# Editing a minibinder against a bacterial aldolase

Let's begin with the surface the binder covered: a largely helical patch on an aldolase from Alphaproteobacteria. Leucine, isoleucine, valine and alanine side chains lay there among threonines and a histidine, with arginines and acidic residues close by.

The target, possibly one domain of the enzyme: MKDTSASSGAPAWCIDVDTRDNVIARRNILAALWAGRLMGLSDVTITTYAVEVHLADCEVRGDMVVVEKLTRDLNDRGLPIPAEVVHEKLCSFHREALLQTHTTD

The starting design, an 88-residue minibinder that met the target with its first and third helices: FKEYLRKLLDEVKEAIKNADVDNKEETLEKIEKKLMRIAKEELKKMGGGKDGKEIYRRMLKMIRFFLILLEIILQQRIERRRRRRRRQ

The predicted pose of the binder on its target:
């Protein structure tokens, strides 16, 4: 099966948006999916969690706000992953988000 | 804003429950139309004032967020299915 063809240009739902905002949204989604699946959340429940992660970033701009939220939430679920490791994961998701946003051939 | 967000979220959750990975593009187009309809109806109810346009802009940003989210979830499901078939 061929990948969805958003590749010939931005999809209609992306036309009016800043590419940087799209990269940040994608990063936050990737991070929320990673953390949520570690915590055992379903894809449906993860949707709510991803909104929580993204809104936290929107209220106080900064990578560390997202890192702190993910670390706290994981720890509350019995997954005490060090903040340094969470930060490294977030940086990795940022790089992946950049690739996905700019390579949608 | 919070009420509008819940309406959008509910539609996305239903799409995730019922999504057909074989028709990813069609699913995304269908959901885009539904979410845009919700946003346009809410704009009409709020009138054309500055506050209504600002809320509409926020809704458009959230619709973008949800479409990106749904696309990523569907793509990951496609990739997981590919891995299972390769192992067998």
């Amino acid at each position: 099966m061929k990948d969805t063809s958003a590749s010939s240009g931005a999809p209609a739902w992306c036309i009016d948006v800043d590419t940087r905002d799209n990269v940040i949204a994608r990063r936050n989604i990737l991070a929320a999916l990673w953390a949520g699946r570690l915590m055992g959340l379903s894809d449906v429940t993860i949707t709510t969690y991803a909104v929580e992660v993204h809104l936290a970033d929107c209220e106080v701009r900064g990578d560390m706000v997202v890192v702190e939220k993910l670390t706290r939430d994981l720890n509350d679920r019995g997954l005490p992953i060090p903040a340094e490791v969470v930060h490294e994961k977030l940086c990795s998701f940022h790089r992946e988000a950049l690739l996905q946003t700019h390579t949608t051939d | 804003f919070k009420e509008y967000l819940r309406k959008l979220l509910d539609e996305v959750k239903e799409a995730i429950k019922n999504a057909d990975v074989d028709n990813k593009e069609e699913t995304l187009e269908k959901i885009e139309k539904k979410l845009m309809r919700i946003a346009k109806e809410e704009l009409k109810k709020m009138g054309g004032g500055k506050d209504g346009k600002e809320i509409y802009r926020r809704m458009l940003k959230m619709i973008r967020f949800f479409l990106i989210l749904l696309e990523i979830i569907l793509q990951q499901r496609i990739e997981r299915r590919r891995r299972r078939r390769r192992r067998q």

Nobody measured binding here; every structure and outcome came from computational prediction. In each round, a script edited the best design so far, which I'll call the parent. I'll spell out the binder's residues in full and keep three-letter names for the target's.

## Round 1: glutamate 25 to glycine, glycine 49 to serine

Glutamate 25 sat in the second helix and glycine 49 in a loop, neither in steady contact with the target. Relative to the parent, the variant was predicted to bind about the same, so it was set aside. The replacements made no lasting contact either, which probably explains the result.

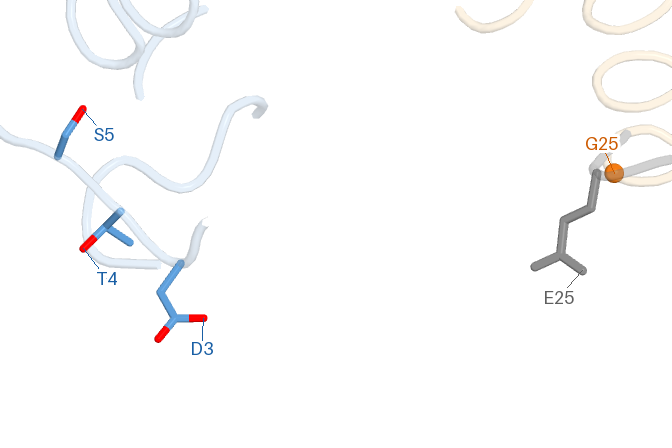
Glutamate 25 to glycine, with the old side chain in gray, the new residue in orange and the target's Asp3, Thr4 and Ser5 in blue. Each close-up shows one of several predicted models, with close polar atoms joined by dashes; the description keeps to bonds found in a majority of the models.

## Round 2: leucine 5 to isoleucine, isoleucine 16 to valine

In the first helix, leucine 5 grazed the target's Val51 and Leu55, while isoleucine 16 rested against Asp43, Val44 and Thr47. With these edits, predicted affinity was gained, and both were carried forward.

Isoleucine 5 settled onto Leu55, and valine 16 kept Asp43 and Val44 but left Thr47. Farther away, lysine 61 formed a salt bridge with Asp21, and arginine 64 with Asp18. Perhaps the altered shapes let the binder sit more snugly, though I can't credit either edit alone.

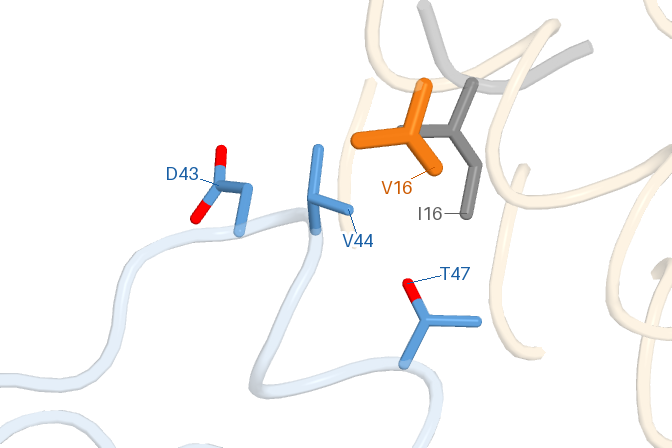
Isoleucine 16 to valine, beside the target's Asp43, Val44 and Thr47.

## Round 3: isoleucine 72 to glutamate, glutamine 76 to glutamate

Over on the third helix, isoleucine 72 lay against the target's Ile29, Leu30 and Leu33, and glutamine 76 hydrogen-bonded to Arg37. The computed verdict on this pair was detrimental.

The glutamates formed salt bridges with Arg26 and Arg37, respectively. But position 72 left both leucines, glutamate 71 lost its own bridge to Arg26, and glutamate 76 sat near the negative Asp43. The new charge pairs may have cost more than they returned.

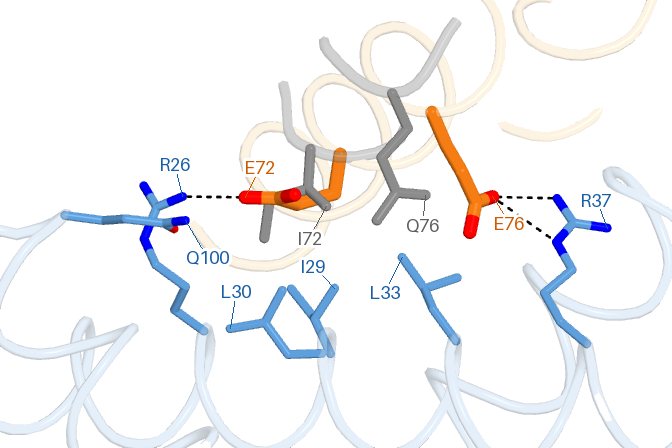
Isoleucine 72 and glutamine 76 to glutamate, with the target's Arg26, Ile29, Leu30, Leu33 and Arg37.

## Round 4: lysine 13 to phenylalanine, lysine 17 to phenylalanine

Both first-helix lysines touched the target's Val44, and lysine 13 also met Thr47 and hydrogen-bonded to Thr48. Relative to the parent, the variant was expected to bind worse.

Phenylalanine 13 kept the packing, but its ring could not supply that hydrogen bond. Phenylalanine 17 found no stable partner, and leucine 9 slipped off Thr47. Any of those losses could have mattered.

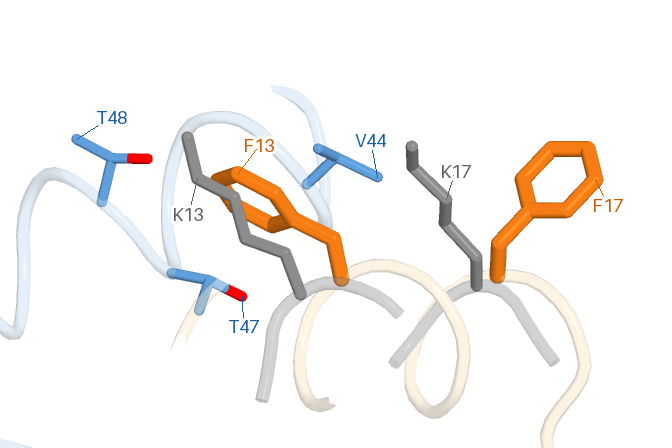
Lysines 13 and 17 to phenylalanine, near the target's Val44, Thr47 and Thr48.

## Round 5: methionine 62 to tryptophan, glutamine 76 to glutamate

Methionine 62, in the third helix, had no consistent target contact; glutamine 76 had its hydrogen bond to Arg37. As a result of the two edits, modelled affinity was lost.

Yet tryptophan 62 reached Val51, His54 and Leu55, and glutamate 76 made a salt bridge with Arg37. Both looked favorable, so the contacts didn't explain the decline.

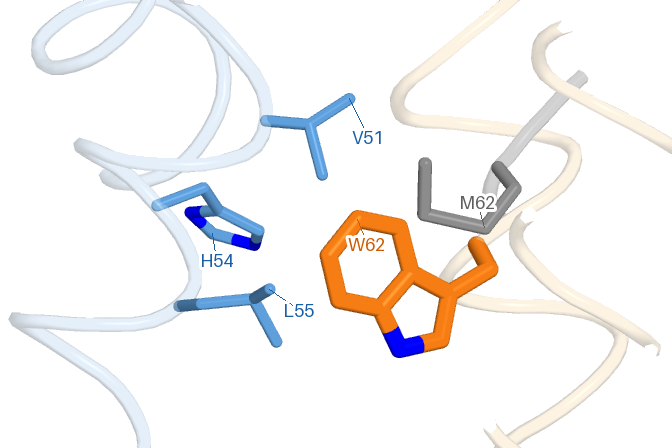
Methionine 62 to tryptophan, with the target's Val51, His54 and Leu55.

## Round 6: lysine 2 to arginine, isoleucine 72 to glutamate

Lysine 2, in the opening loop, had no regular partner, while isoleucine 72 covered the target's Ile29, Leu30 and Leu33. The prediction judged this variant detrimental.

Arginine 2 paired with Glu59, and glutamate 72 kept those hydrophobic neighbors. Elsewhere, lysine 13 lost its hydrogen bond to Thr48, arginine 64 its bridge to Asp18, and isoleucine 68 its contact with Asn22. These losses may have outweighed the added salt bridge.

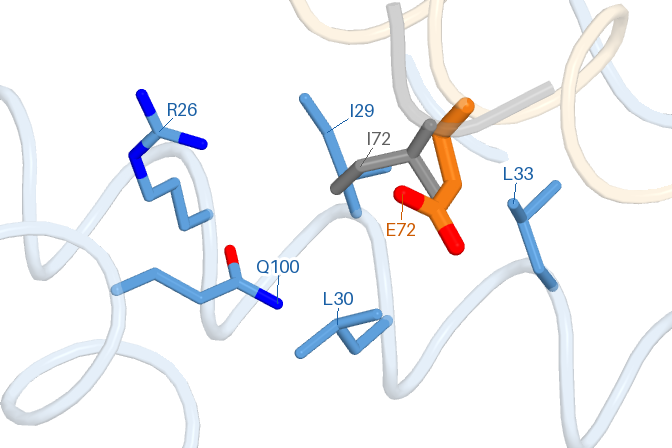
Isoleucine 72 to glutamate, among the target's Arg26, Ile29, Leu30 and Leu33.

## Round 7: arginine 57 to lysine, isoleucine 68 to serine

Both sat in the third helix, arginine 57 off the interface and isoleucine 68 against the target's Asn22, Arg26 and Ile29. Compared with the parent, predicted binding was worse.

Lysine 57 stayed uninvolved, and serine 68 only brushed Arg26 and Ile29. A small polar side chain probably couldn't replace isoleucine's packing.

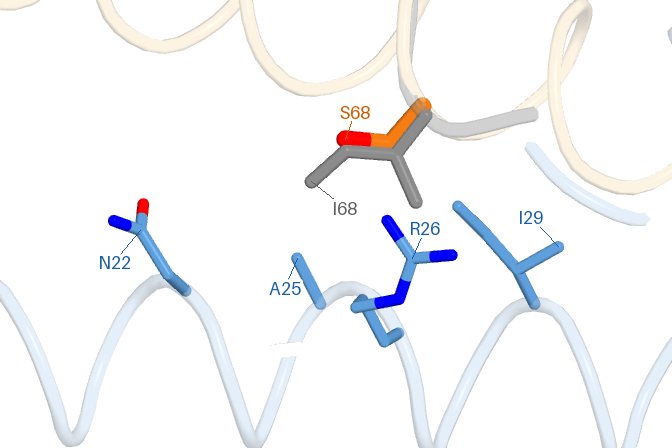
Isoleucine 68 to serine, facing the target's Asn22, Ala25, Arg26 and Ile29.

## Round 8: lysine 50 to glutamate, glutamine 76 to glutamate

Lysine 50, early in the third helix, had no steady hold on the target; glutamine 76 bonded to Arg37. With both changed, computed affinity fell.

Glutamate 50 found no partner, and glutamate 76 again bridged to Arg37. Drawing a charge out of water has a cost that the bridge may not have repaid, though position 50 could also have contributed.

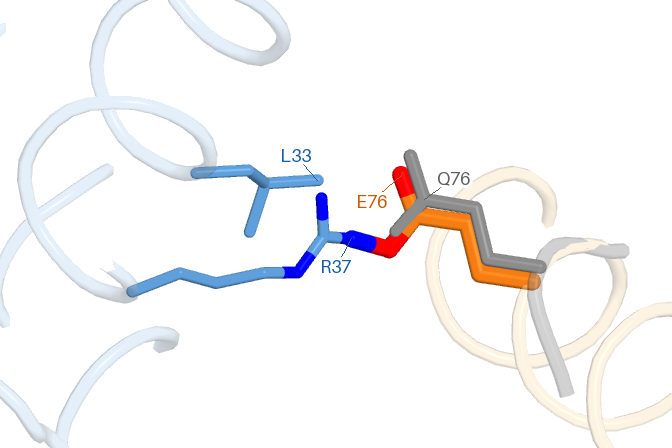
Glutamine 76 to glutamate, beside the target's Leu33 and Arg37.

## Round 9: arginine 57 to histidine, glutamine 76 to glutamate

Here the same partner of the target's Arg37 was replaced, along with arginine 57, which lay outside the interface. The modelled verdict was unfavorable.

Histidine 57 made no lasting contact, glutamate 76 merely skimmed Leu33 and Arg37, and glutamate 71 lost its bridge to Arg26. I'd infer that glutamate was an unreliable substitute for glutamine here, although it was never tested alone.

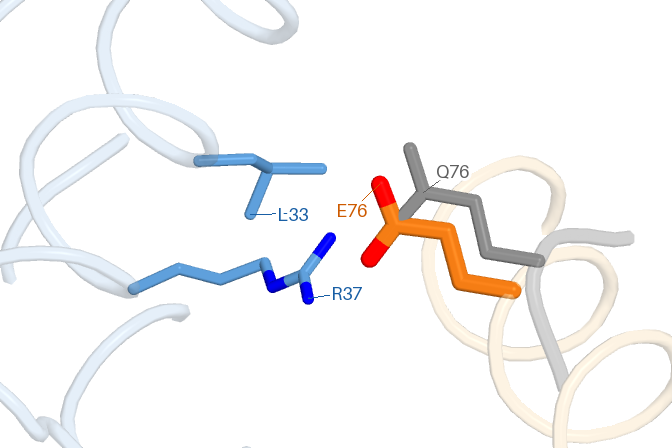
Glutamine 76 to glutamate, with the target's Leu33 and Arg37.

## Round 10: leucine 9 to phenylalanine, arginine 64 to methionine

Leucine 9, in the first helix, leaned on the target's Thr47, and arginine 64, in the third, paired with Asp18. Relative to the parent, this variant was predicted to bind worse.

Phenylalanine 9 spread across Thr47, Thr48 and Val51, while methionine 64 traded the salt bridge for packing on Val17, Asp21 and Asn22. Lysine 13 lost both threonines and valine 16 lost Val44, suggesting that the ring displaced its neighbors.

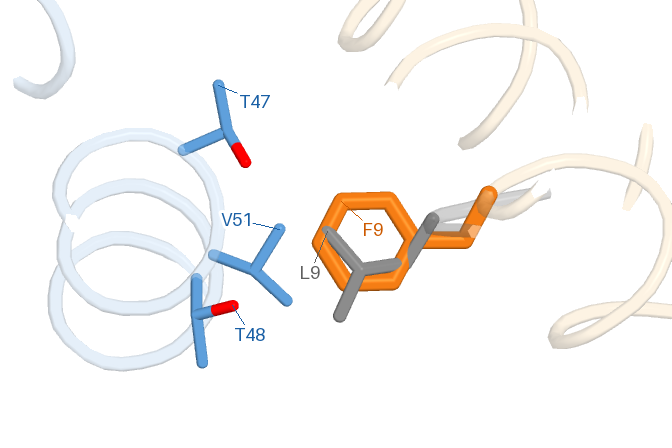
Leucine 9 to phenylalanine, near the target's Thr47, Thr48 and Val51.

## Round 11: lysine 13 to arginine, lysine 61 to glutamate

Recall that lysine 13 lay along the target's Val44 and Thr47 and bonded to Thr48, while lysine 61 bridged to Asp21. Predicted affinity was neither gained nor lost, and the parent stayed.

Arginine, also a long hydrogen-bond donor, reproduced lysine 13's contacts. Glutamate 61 gave up the bridge and rested on Trp13, so that bridge appeared replaceable.

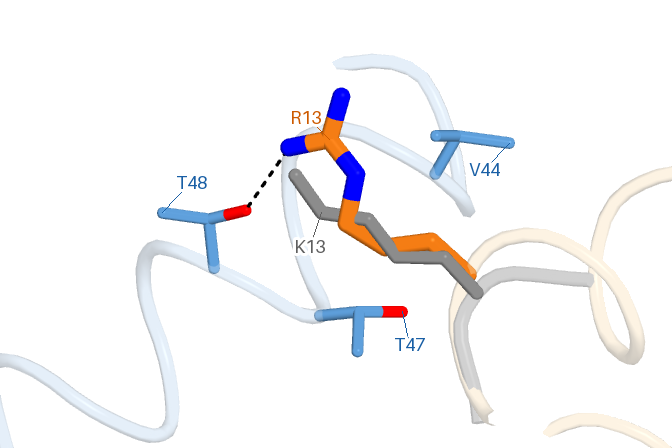
Lysine 13 to arginine, alongside the target's Val44, Thr47 and Thr48.

## Round 12: leucine 9 to alanine, arginine 77 to methionine

Leucine 9 touched the target's Thr47, and arginine 77, in the third helix, formed a salt bridge with Asp43. The calculation found this pair detrimental.

Alanine 9 fell short of the target, methionine 77 met Asp43 without a charge to offer, and lysine 13 lost its hydrogen bond. Lost packing and lost polar contacts were both plausible causes.

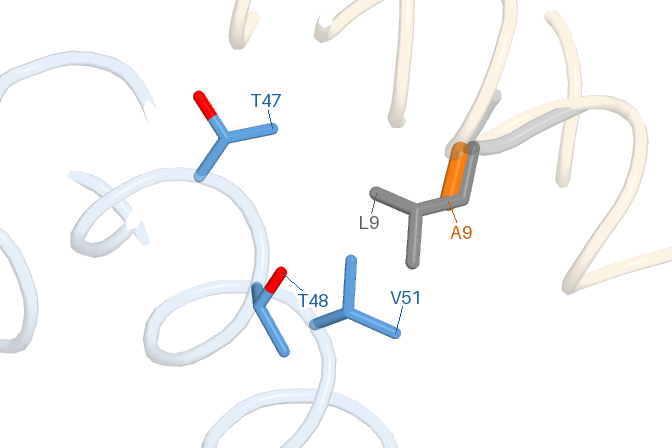
Leucine 9 to alanine, opposite the target's Thr47, Thr48 and Val51.

## Round 13: lysine 13 to valine, leucine 69 to isoleucine

Lysine 13 engaged the target's Val44, Thr47 and Thr48; leucine 69, in the third helix, nestled among Ile29, Thr47 and Ala50. Against the parent, the variant was expected to bind far worse.

Valine 13 kept only Val44, and isoleucine 69 lost Ala50. The whole binder shifted, and the bridges to Asp18 and Asp21 broke. Both new side chains branch next to the backbone, and either may have lacked the reach or shape to hold it in place.

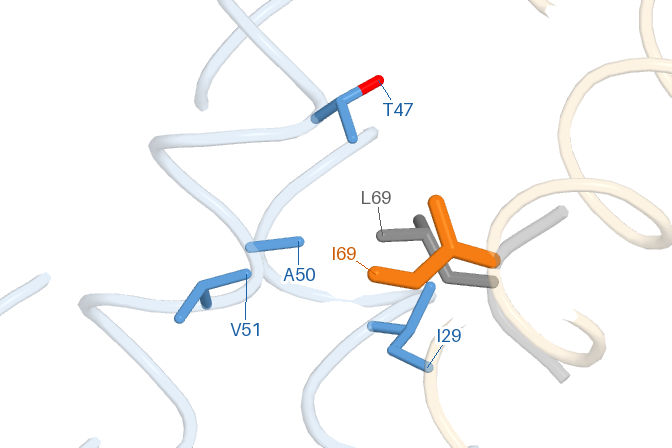
Leucine 69 to isoleucine, among the target's Ile29, Thr47, Ala50 and Val51.

## Round 14: valine 16 to isoleucine, phenylalanine 66 to glycine

Valine 16 contacted the target's Asp43 and Val44, and phenylalanine 66, in the third helix, covered Val51. These edits brought a large loss of predicted affinity.

The restored isoleucine 16 touched Thr47 instead, and glycine 66 held nothing. I suspect the glycine, which removes packing and tends to destabilize helices, but the reversal at position 16 may have shared the blame.

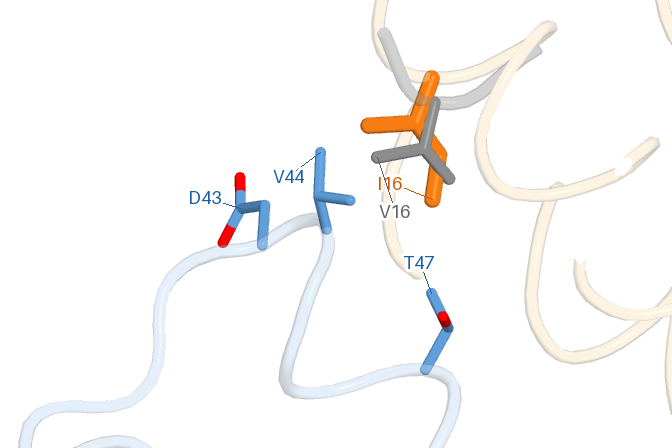
Valine 16 to isoleucine, beside the target's Asp43, Val44 and Thr47.

## Round 15: methionine 62 to tryptophan, isoleucine 72 to glutamate

Methionine 62 still lacked a steady partner, and isoleucine 72 still met the target's Ile29, Leu30 and Leu33. The computed verdict was beneficial, and this variant became the parent.

Tryptophan 62 covered Val51, His54 and Leu55, and glutamate 72 kept isoleucine's neighbors, presumably through its carbon stem. The broad ring may have outweighed the loss of bridges to Asp18 and Arg26. Notice that each edit had fared worse with another companion: a pair's outcome can conceal what each member does.

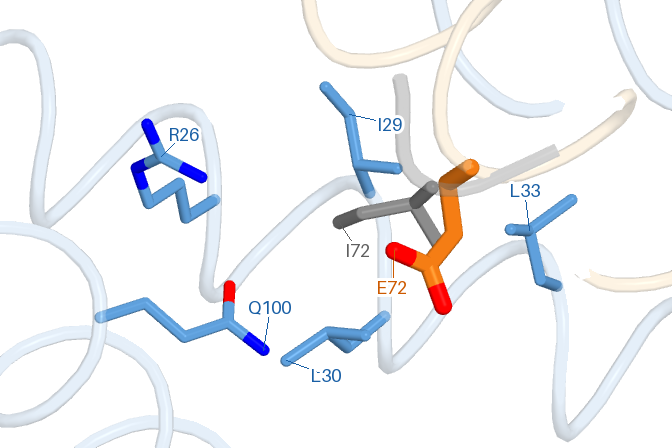
Isoleucine 72 to glutamate, with the target's Arg26, Ile29, Leu30 and Leu33.

## Round 16: leucine 9 to phenylalanine, isoleucine 68 to lysine

In the new parent, leucine 9 rested on the target's Thr47, and isoleucine 68 on Arg26 and Ile29. Relative to that parent, modelled binding was worse.

Phenylalanine 9 again added Thr48 and Val51, while lysine 13 lost Val44 and phenylalanine 66 lost Val51. Lysine 68 kept its packing and hydrogen-bonded to Gln100, but brought positive charge near Arg26. Crowding and repulsion were both possible culprits.

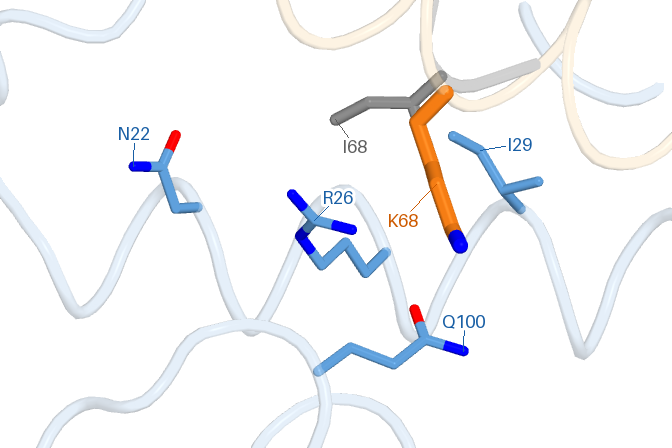
Isoleucine 68 to lysine, near the target's Asn22, Arg26, Ile29 and Gln100.

## Round 17: lysine 50 to glutamate, arginine 57 to histidine

Neither of these third-helix residues consistently touched the target. With both replaced, predicted affinity dropped sharply.

The replacements stayed off the interface too, and valine 12 even gained contact with Thr47, so the contacts offered no explanation. Losing positive charge might have affected the binder's own fold.

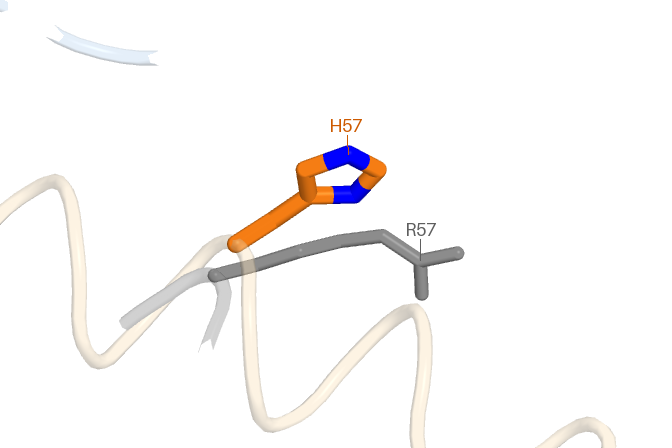
Arginine 57 to histidine, with no target residue near enough to draw.

## What this target wants from a binder

The best design came from round 15 and was predicted to bind far better than the start, with a confidently modelled interface. It carried leucine 5 to isoleucine, isoleucine 16 to valine, methionine 62 to tryptophan and isoleucine 72 to glutamate.

Its sequence: FKEYIRKLLDEVKEAVKNADVDNKEETLEKIEKKLMRIAKEELKKMGGGKDGKEIYRRMLKWIRFFLILLEEILQQRIERRRRRRRRQ

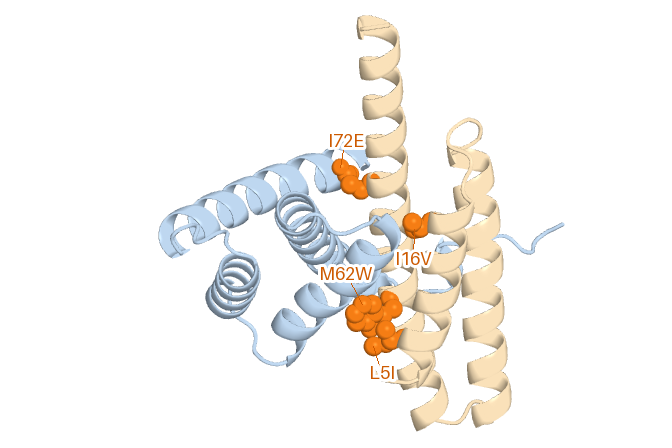
The final complex, with the target pale blue, the binder pale orange and side chains that differ from the start as orange spheres.

So what should you take away, remembering that the edits always came in pairs? The predictions favored a hydrophobic face on the third helix: tryptophan 62 and phenylalanines 65 and 66 around the target's Val51, isoleucine 68 against Arg26 and Ile29, and leucine 69 among Ile29, Thr47 and Ala50. Position 72 could pack as either isoleucine or glutamate. On the first helix, they favored moderate sizes, with leucine 9 on Thr47 and valine 16 on Asp43 and Val44.

Around that core, they favored a long hydrogen-bond donor at position 13 for Thr48, neutral glutamine 76 for Arg37, and arginine 77 for Asp43.

They disfavored designs with phenylalanine or alanine at binder position 9, hydrophobic replacements at 13, glycine at 66, serine or lysine at 68, isoleucine at 69, or glutamate at 76, as well as the joint loss of positive charge at 50 and 57. An extra salt bridge, by itself, was a poor guide to better predicted binding.